Antibody swaps against nucleoside 2-deoxyribosyltransferase

Target, nucleoside 2-deoxyribosyltransferase: MNNNLIYICSPYRGEVERNLEYARELTRLALDNSFVPITPHLYLTQVVNDEDRRERERGMSAGKELLQHCKYILIGSRYGLSEGMLEEIKLAMQYEKIELAPSKDGKLIVVYGGQQE

Starting antibody Fv: VH: DVQLQESGPSLVKPSQTLSLTCSVTGDSISSFFWSWIRKFPGNRLEYMGYVDDFGITHYNPSLKSRISITRDTSKNQYYLDLNSVTTEDTATYYCANLDLDYWGQGTLVTVSA VL: DIVLTQSPATLSVTPGNSVSLSCRASQSIYARLHWYQQKSHESPRLLIKYSSNRESGIPSRFRGRGRGTRFRLSINSVETEDFGMYFCQQSFQEPPTFGGGTKLEIK

Predicted complex (target, then binder):
């Protein structure tokens, strides 16, 4: 079975309502492009208090474990790259994940992974 | 097809506020993020800032206390206000979407006594 | 701010020959580097996104490559319509920043 697990990397903190809407949009985009999206900040944030340092660290650690199991990462940079996103991006590069980005026509473009040097 | 057009004065005196309008046709401004960029004499480009689809603004820190970007969705326009200008603000000003694949024609603004 | 250094400042070429333009970032920006062309009296035009992804309608003679801090734009068999300014731009860290440009001119 060719499951295309893709980690959805986008902001949560700050403008939470806006950021959750964006995360849902990216998740749907991945589904529409035949990927299996993993979007921890859509569900982990429902069960951890992000304002509690210990709980936030547990949630972020769980997300990083999920990232390790994904072949792909979709980086949604519409609202910039948050500190948490930069940490996930560094790990994704260390794990040699294939990076995708949204395009305007409801598709995904390859940013890294199979590109010429 | 999306088109952008800058409008406003071509001459502004030092210490005044530079005010520009970007008129957008071919799509609603609520569907995109809208930016201001300027090009100085000598071909240096500076990204000034943008307003997102929720109306939240993001400014270049170098301009933080002087810049304001606003929008009027009913007129399909967004605006640049740059306060307390000096001759160093003389540039061609562009409006563009965030991805910078749609640009206005640019308008030269000269700051001179 | 992330500084982008473009070289050379001016590149003179006879049409039909190939060229390579350089952009170097002051820190890693991974693949978040984009290329623009600006001809006289025109607005900038996006050529390449994410280091190597050509925009729709851009001729295949334009090719981008690089990752991290070193990036190149190649133009194979330069045509007369290719003369003008070329800028690189990073989208990794706010504020987005541009390189100083390379002027491509007829030899």
């Amino acid at each position: 079975m060719n499951n295309n697990l893709i980690y959805i990397c986008s902001p949560y903190r700050g403008e939470v309502e806006r950021n959750l809407e964006y995360a849902r949009e990216l998740t749907r985009l991945a589904l529409d492009n035949s990927f299996v999206p993993i979007t921890p900040h859509l569900y982990l944030t429902q069960v951890v208090n992000d304002e509690d340092r210990r709980e936030r660290e547990r949630g972020m650690s769980a997300g990083k474990e999920l990232l390790q199991h994904c072949k792909y990462i979709l980086i949604g940079s519409r609202y910039g790259l948050s500190e948490g996103m930069l940490e996930e991006i560094k790990l994704a590069m260390q794990y040699e994940k294939i990076e995708l980005a949204p395009s305007k026509d409801g598709k995904l473009i390859v940013v890294y992974g199979g590109q010429q040097e | 097809d999306v088109q952008l057009q800058e409008s406003g004065p071509s001459l502004v005196k030092p210490s005044q506020t530079l005010s520009l309008t970007c008129s957008v046709t071919g799509d609603s401004i609520s569907s995109f993020f809208w930016s201001w960029i300027r090009k100085f004499p000598g071909n240096r480009l500076e990204y000034m800032g943008y307003v997102d689809d929720f109306g939240i603004t993001h400014y270049n820190p170098s301009l933080k206390s002087r810049i304001s970007i606003t929008r009027d969705t009913s007129k399909n326009q967004y605006y640049l206000d740059l306060n307390s200008v000096t001759t160093e603000d003389t540039a061609t000003y562009y409006c563009a979407n965030l991805d910078l694949d749609y640009w206005g024609q640019g308008t030269l603004v000269t700051v001179s006594a | 701010d992330i500084v982008l250094t473009q070289s050379p400042a001016t590149l003179s070429v006879t049409p039909g020959n190939s060229v390579s333009l350089s952009c170097r970032a002051s820190q890693s920006i991974y693949a978040r580097l984009h290329w623009y062309q600006q001809k006289s009296h025109e607005s900038p035009r996006l050529l390449i996104k994410y280091s190597s992804n050509r925009e729709s309608g851009i001729p295949s003679r334009f090719r981008g490559r690089g990752r991290g801090t070193r990036f190149r734009l190649s133009i194979n068999s330069v045509e007369t319509e290719d003369f003008g300014m070329y800028f690189c731009q990073q989208s990794f860290q706010e504020p987005p920043t541009f390189g100083g440009g390379t002027k491509l001119e007829i030899k």

The site ran from the target's E15–E21 stretch, across its S77–L81 loop, to a helix bearing L86, I89 and M93, strands bearing E99, A101 and I109–Y112, and the loop residue K104. Numbering is sequential along each chain, not by an antibody scheme. Every structure and outcome here was computed, and none was measured. Each mutant was compared with the parent, the best design up to that point.

1. The first mutant was heavy-chain D52K + light-chain S52N. D52 had formed a salt bridge with target R18 and touched Y79; S52 had no lasting contact. Predicted binding was sharply reduced, and the complex could not be modelled reliably. Lysine beside R18 probably brought repulsion, though the swaps were not separated.

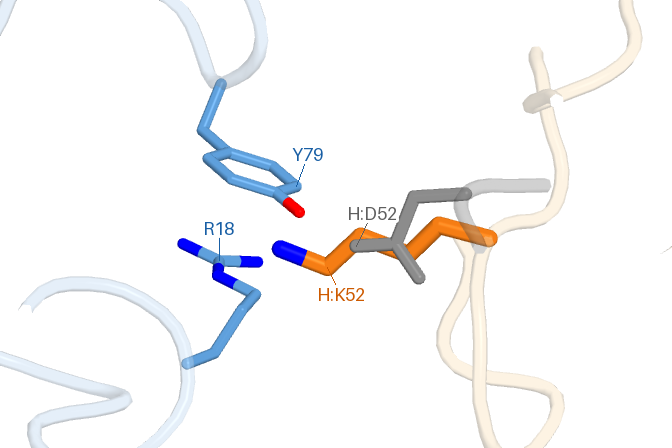
Heavy-chain D52K laid onto the parent's pose near target R18 and Y79, with the old side chain gray, the new one orange and target residues blue. The close-ups each come from a single predicted structure, whose polar contacts are dashed; the description keeps to bonds found in a majority of the models.

2. Light-chain R32N + S52W replaced an arginine that hydrogen-bonded to target S77 and paired with target E99, along with the unengaged serine. Predicted binding was greatly reduced, leaving no trustworthy pose. Asparagine lacks arginine's reach and charge, and tryptophan may have added crowding.

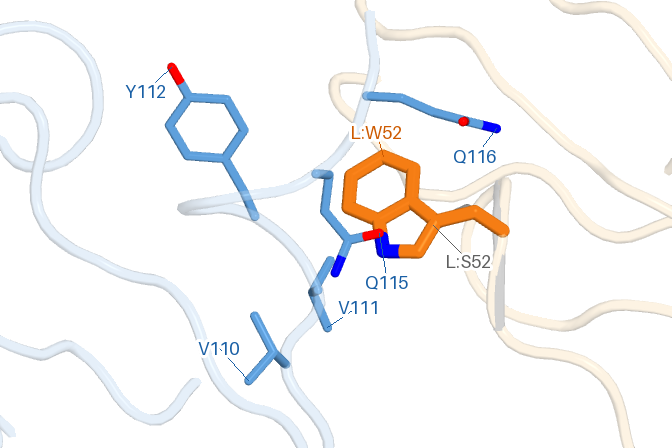
Light-chain S52W laid onto the parent's pose near target V110, V111 and Y112.

3. Heavy-chain L98Y changed a CDR-H3 leucine that only grazed target R78. The mutant had reduced predicted binding and an uncertain placement. The ring may have been too large for the space beside that loop.

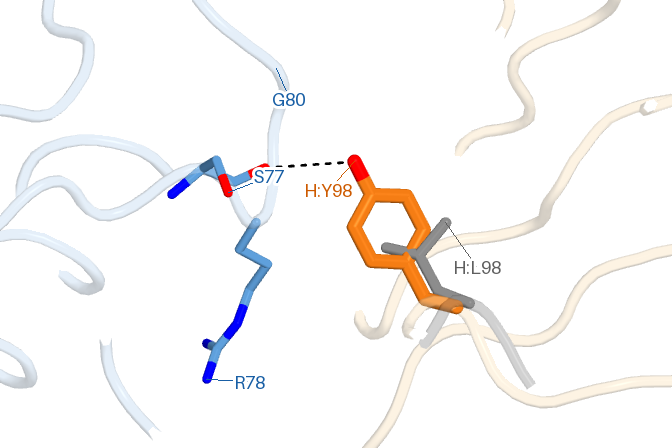
Heavy-chain L98Y with target S77, R78 and G80.

4. In light-chain Y50F + F92R, the tyrosine had rested on target A101, I109 and V111, and the phenylalanine on L81 and L86. Predicted binding was much reduced, with no dependable pose. A charge against leucines seems costly, but the missing hydroxyl could also have mattered.

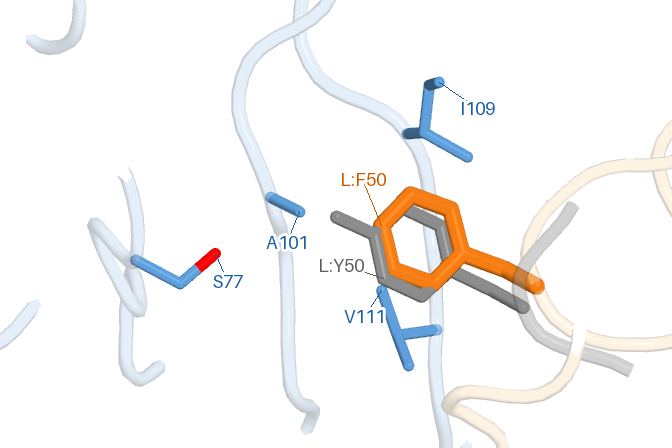
Light-chain Y50F with target S77, A101, I109 and V111.

5. Heavy-chain F33V + light-chain R32Q removed a ring lying against target R78 and Y79, and the arginine linked to target S77 and E99. Predicted binding was reduced, and the pose was unresolved. Plausibly, both shorter side chains gave up contacts without supplying replacements.

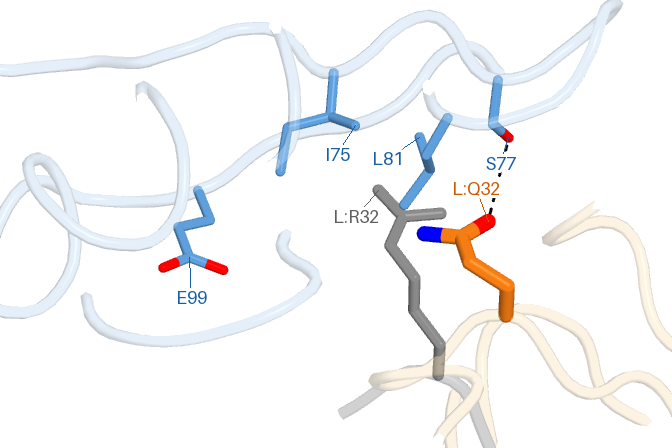
Light-chain R32Q with target I75, S77, L81 and E99.

6. Light-chain R32K kept the positive charge that had faced target S77 and E99. The result was a steep reduction in predicted binding, without a reliable structure. Charge alone was evidently insufficient; arginine's broad guanidinium group may bridge neighbours that lysine's single amine cannot.

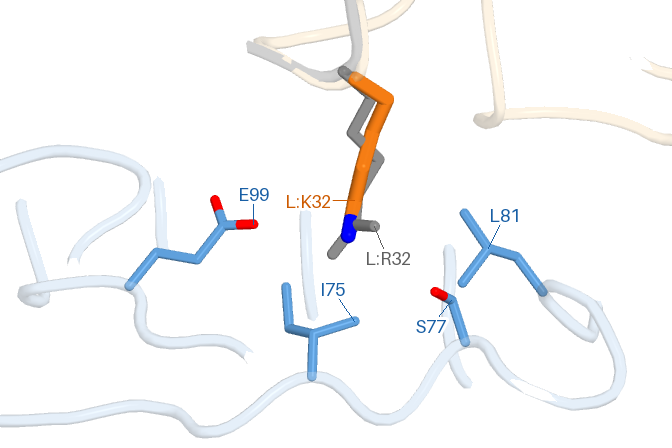
Light-chain R32K with target I75, S77, L81 and E99.

7. Heavy-chain F33D put an acid where the ring had met target R78 and Y79. Predicted binding improved, and this mutant became the parent. D33 formed a salt bridge with R78, while heavy-chain Y50 reached target Y79 and heavy-chain F54 reached target E17 and E21. A small polar group probably suited this spot and let CDR-H2 settle closer.

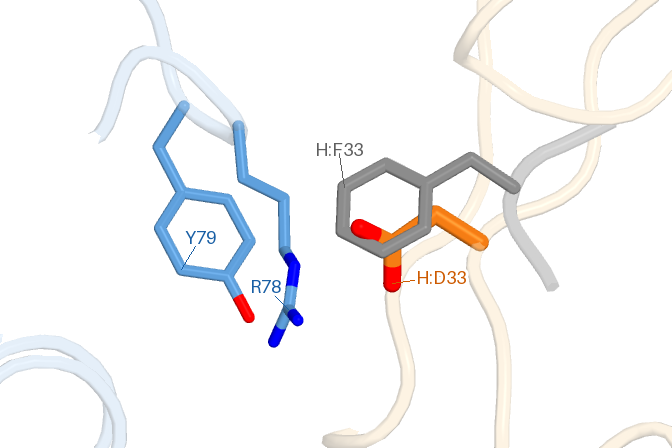
Heavy-chain F33D with target R78 and Y79.

8. Light-chain S51A + F92A trimmed a serine with no stable contact and the ring against target L81 and L86. With predicted binding improved, both swaps were carried forward. A51 stayed unengaged, but A92 made a backbone-to-backbone hydrogen bond with target L81, and light-chain Y30 gained target L86 and I89. Heavy-chain H58 reached target E15, while heavy-chain D33 lost its salt bridge. Removing the ring may have allowed a closer approach, although neither swap was tested alone.

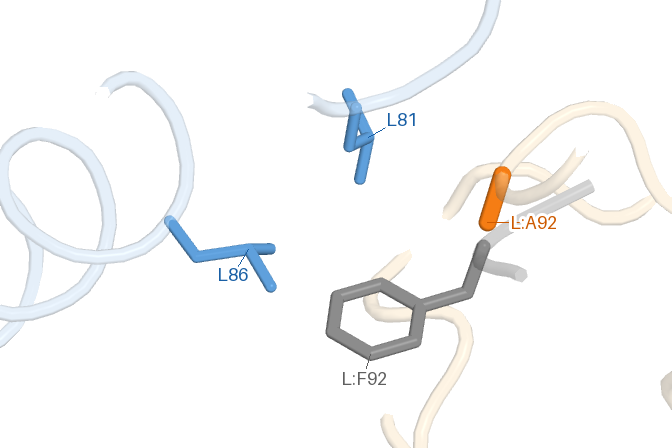
Light-chain F92A with target L81 and L86.

9. Next came heavy-chain L98D + light-chain N53L. L98 by then lay against target R78 and Y79; N53 touched target I109 and hydrogen-bonded to the V110 backbone. Predicted binding was strongly reduced, and no credible pose emerged. Leucine's side chain cannot make that bond, and aspartate offers little nonpolar surface, so either could have been responsible.

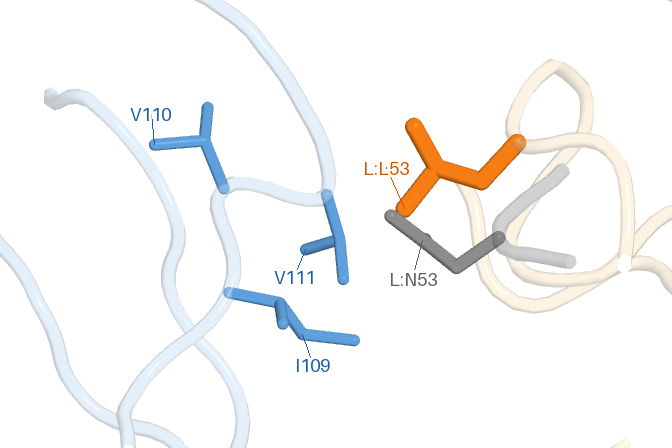
Light-chain N53L with target I109, V110 and V111.

10. Light-chain A92I enlarged the residue whose backbone bonded to target L81. This greatly reduced predicted binding. Isoleucine touched target L81 and L86, but the backbone bond vanished and heavy-chain contacts around target R18 and Y79 rearranged. The branched side chain probably held the backbones apart, at a cost its extra packing could not repay.

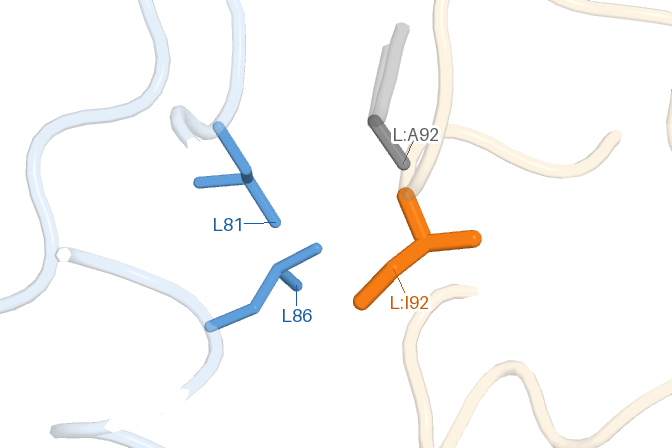
Light-chain A92I with target L81 and L86.

11. Heavy-chain D52E lengthened an acid that now simply rested against target R18. Predicted binding was sharply reduced. Glutamate gained a salt bridge with R18, but heavy-chain F54 lost target R18 and E21, and heavy-chain D33 lost its packing against target Y79. The extra methylene apparently disturbed its neighbours, a reminder that a new salt bridge can be a net loss.

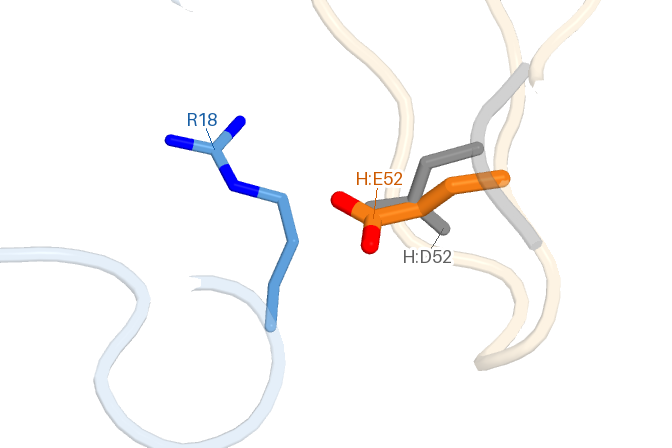
Heavy-chain D52E with target R18.

12. Heavy-chain L98K + D99Y altered the leucine against target R78 and Y79 and an aspartate that just brushed R78. A large reduction in predicted binding followed, and the model found no convincing placement. Adding a positive charge and removing a negative one beside an arginine was probably unfavorable.

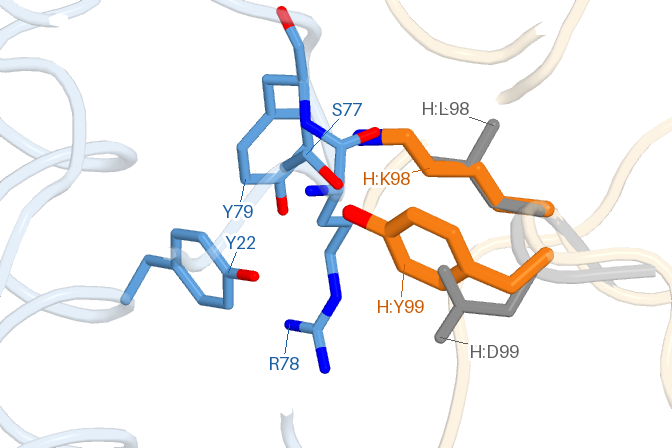
Heavy-chain L98K + D99Y laid onto the parent's pose near target S77, R78 and Y79.

13. Light-chain E55I replaced a salt-bridge partner of target K104. Predicted binding was much reduced. Isoleucine made no persistent contact, and light-chain N53 lost its bond to the target V110 backbone. The ion pair may have steadied CDR-L2 along the strand.

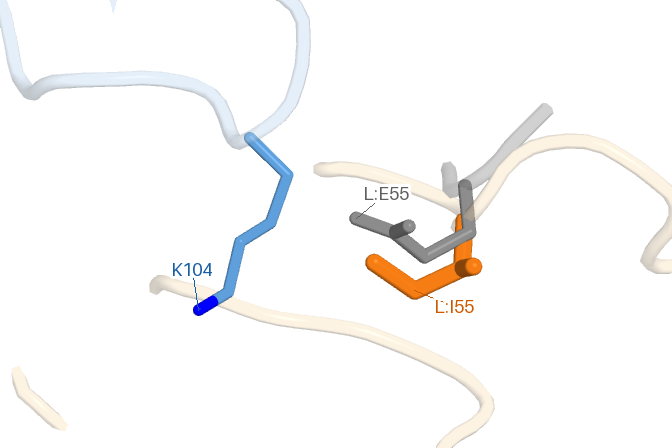
Light-chain E55I with target K104.

14. Heavy-chain D99E + light-chain R32Q changed the aspartate at the fringe of target R78 and the arginine now engaging target I75, S77 and E99. Predicted binding was essentially unchanged, so the parent stayed. The new glutamate formed a salt bridge with R78. Glutamine kept the S77 hydrogen bond and touched target L81, while light-chain Y30 took up target I75 and E99 but released L86. These gains may have offset the missing arginine.

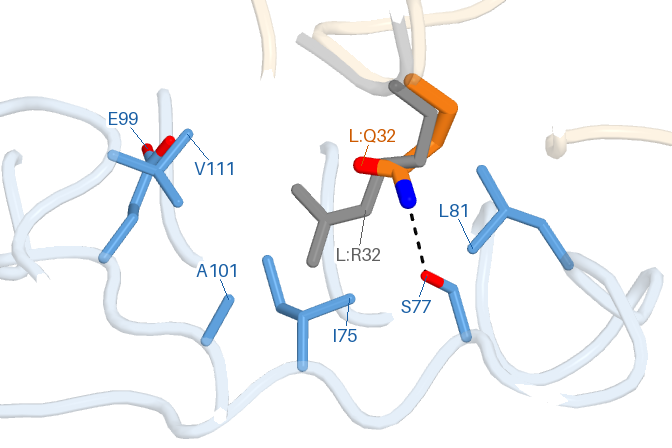
Light-chain R32Q with target I75, S77, L81 and E99.

15. In light-chain Y30G + A92V, the tyrosine had covered target L81, L86, I89 and M93, and the alanine had sat against L81. Predicted binding was heavily reduced, and the pose became uncertain. Glycine presumably left that hydrophobic patch bare, while valine, branched like isoleucine, may have obstructed the backbone bond.

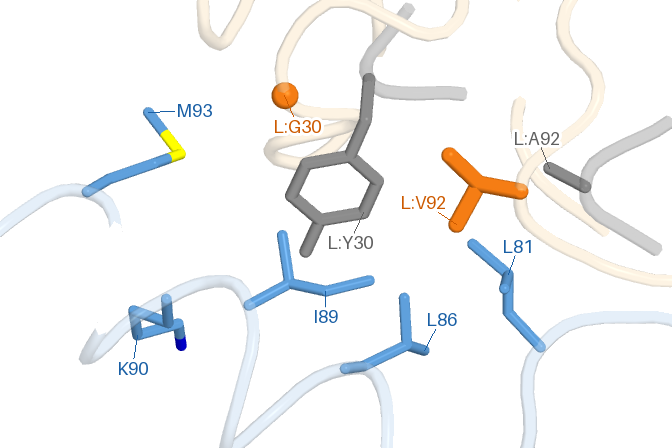
Light-chain Y30G + A92V with target L81, L86, I89 and M93.

16. Light-chain Y30L + Y50M exchanged the rings over the target's L81–M93 patch and its A101, I109 and V111 strand surface. The pair greatly reduced predicted binding. Leucine retained only target L81 and I89, and methionine only I109 and V111. The pose shifted and heavy-chain contacts were lost, suggesting that hydrophobicity without the rings' breadth was not enough.

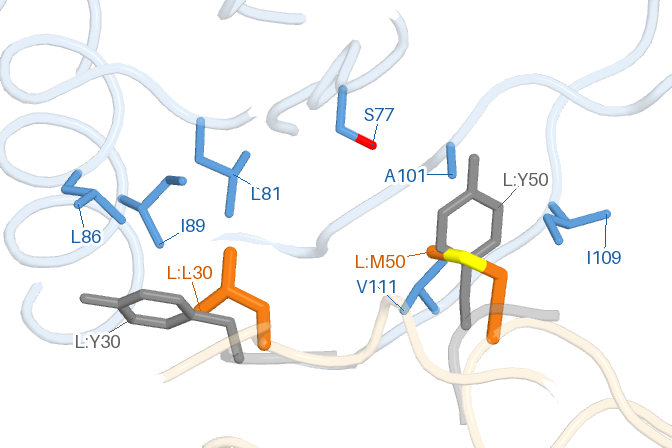
Light-chain Y30L + Y50M with target L81, L86, I89, A101, I109 and V111.

17. Heavy-chain D99E + light-chain S52R extended two residues that had only skimmed target R78 and V111, respectively. Predicted binding improved, and both swaps were kept. Glutamate again paired with R78, and arginine hydrogen-bonded to the V111 backbone. Longer side chains probably closed gaps at both positions, but their separate shares are unknown.

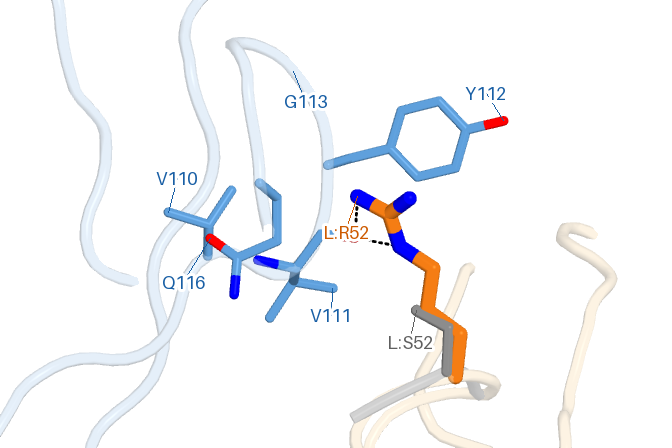
Light-chain S52R with target V110, V111, Y112, G113 and Q116.

That last mutant was the best overall, carrying heavy-chain F33D + D99E and light-chain S51A + S52R + F92A. Its predicted binding was greatly improved over the start, with a confidently modelled interface.

Final design: VH: DVQLQESGPSLVKPSQTLSLTCSVTGDSISSFDWSWIRKFPGNRLEYMGYVDDFGITHYNPSLKSRISITRDTSKNQYYLDLNSVTTEDTATYYCANLELDYWGQGTLVTVSA VL: DIVLTQSPATLSVTPGNSVSLSCRASQSIYARLHWYQQKSHESPRLLIKYARNRESGIPSRFRGRGRGTRFRLSINSVETEDFGMYFCQQSAQEPPTFGGGTKLEIK

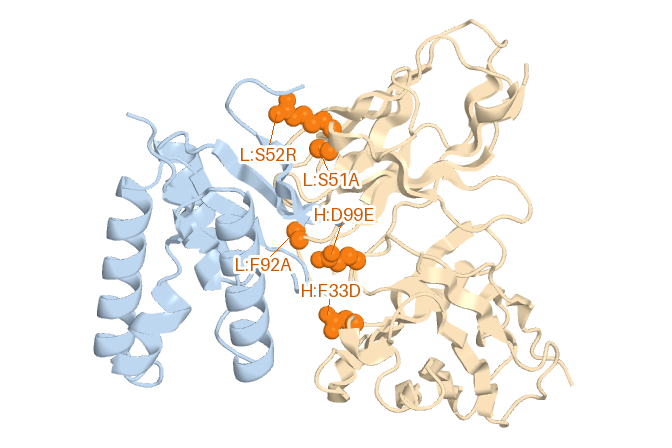
The final complex, with the target pale blue, the binder pale orange and side chains that differ from the start as orange spheres.

On the heavy chain, the predictions favor short acids at 33 and 52, beside target Y79 and R18, with Y50, F54 and H58 also gathered around the target's E15–E21 stretch. Against target R78 they favor leucine at heavy-chain 98 and, less certainly, glutamate at 99.

On the light chain, they favor tyrosines at 30 and 50 over the hydrophobic patches, arginine at 32 for target S77 and E99, and glutamate at 55 for target K104. Light-chain R52 and N53 supply hydrogen bonds to the target's strand backbone, and alanine at 92 leaves room for a backbone bond to target L81.

The predictions argue against branching at light-chain 92, lysine at light-chain 32, a nonpolar residue at light-chain 55, a longer acid at heavy-chain 52 and tyrosine at heavy-chain 98. From paired swaps only, they also discourage giving up the light-chain tyrosines or placing positive charge beside target R18 and R78.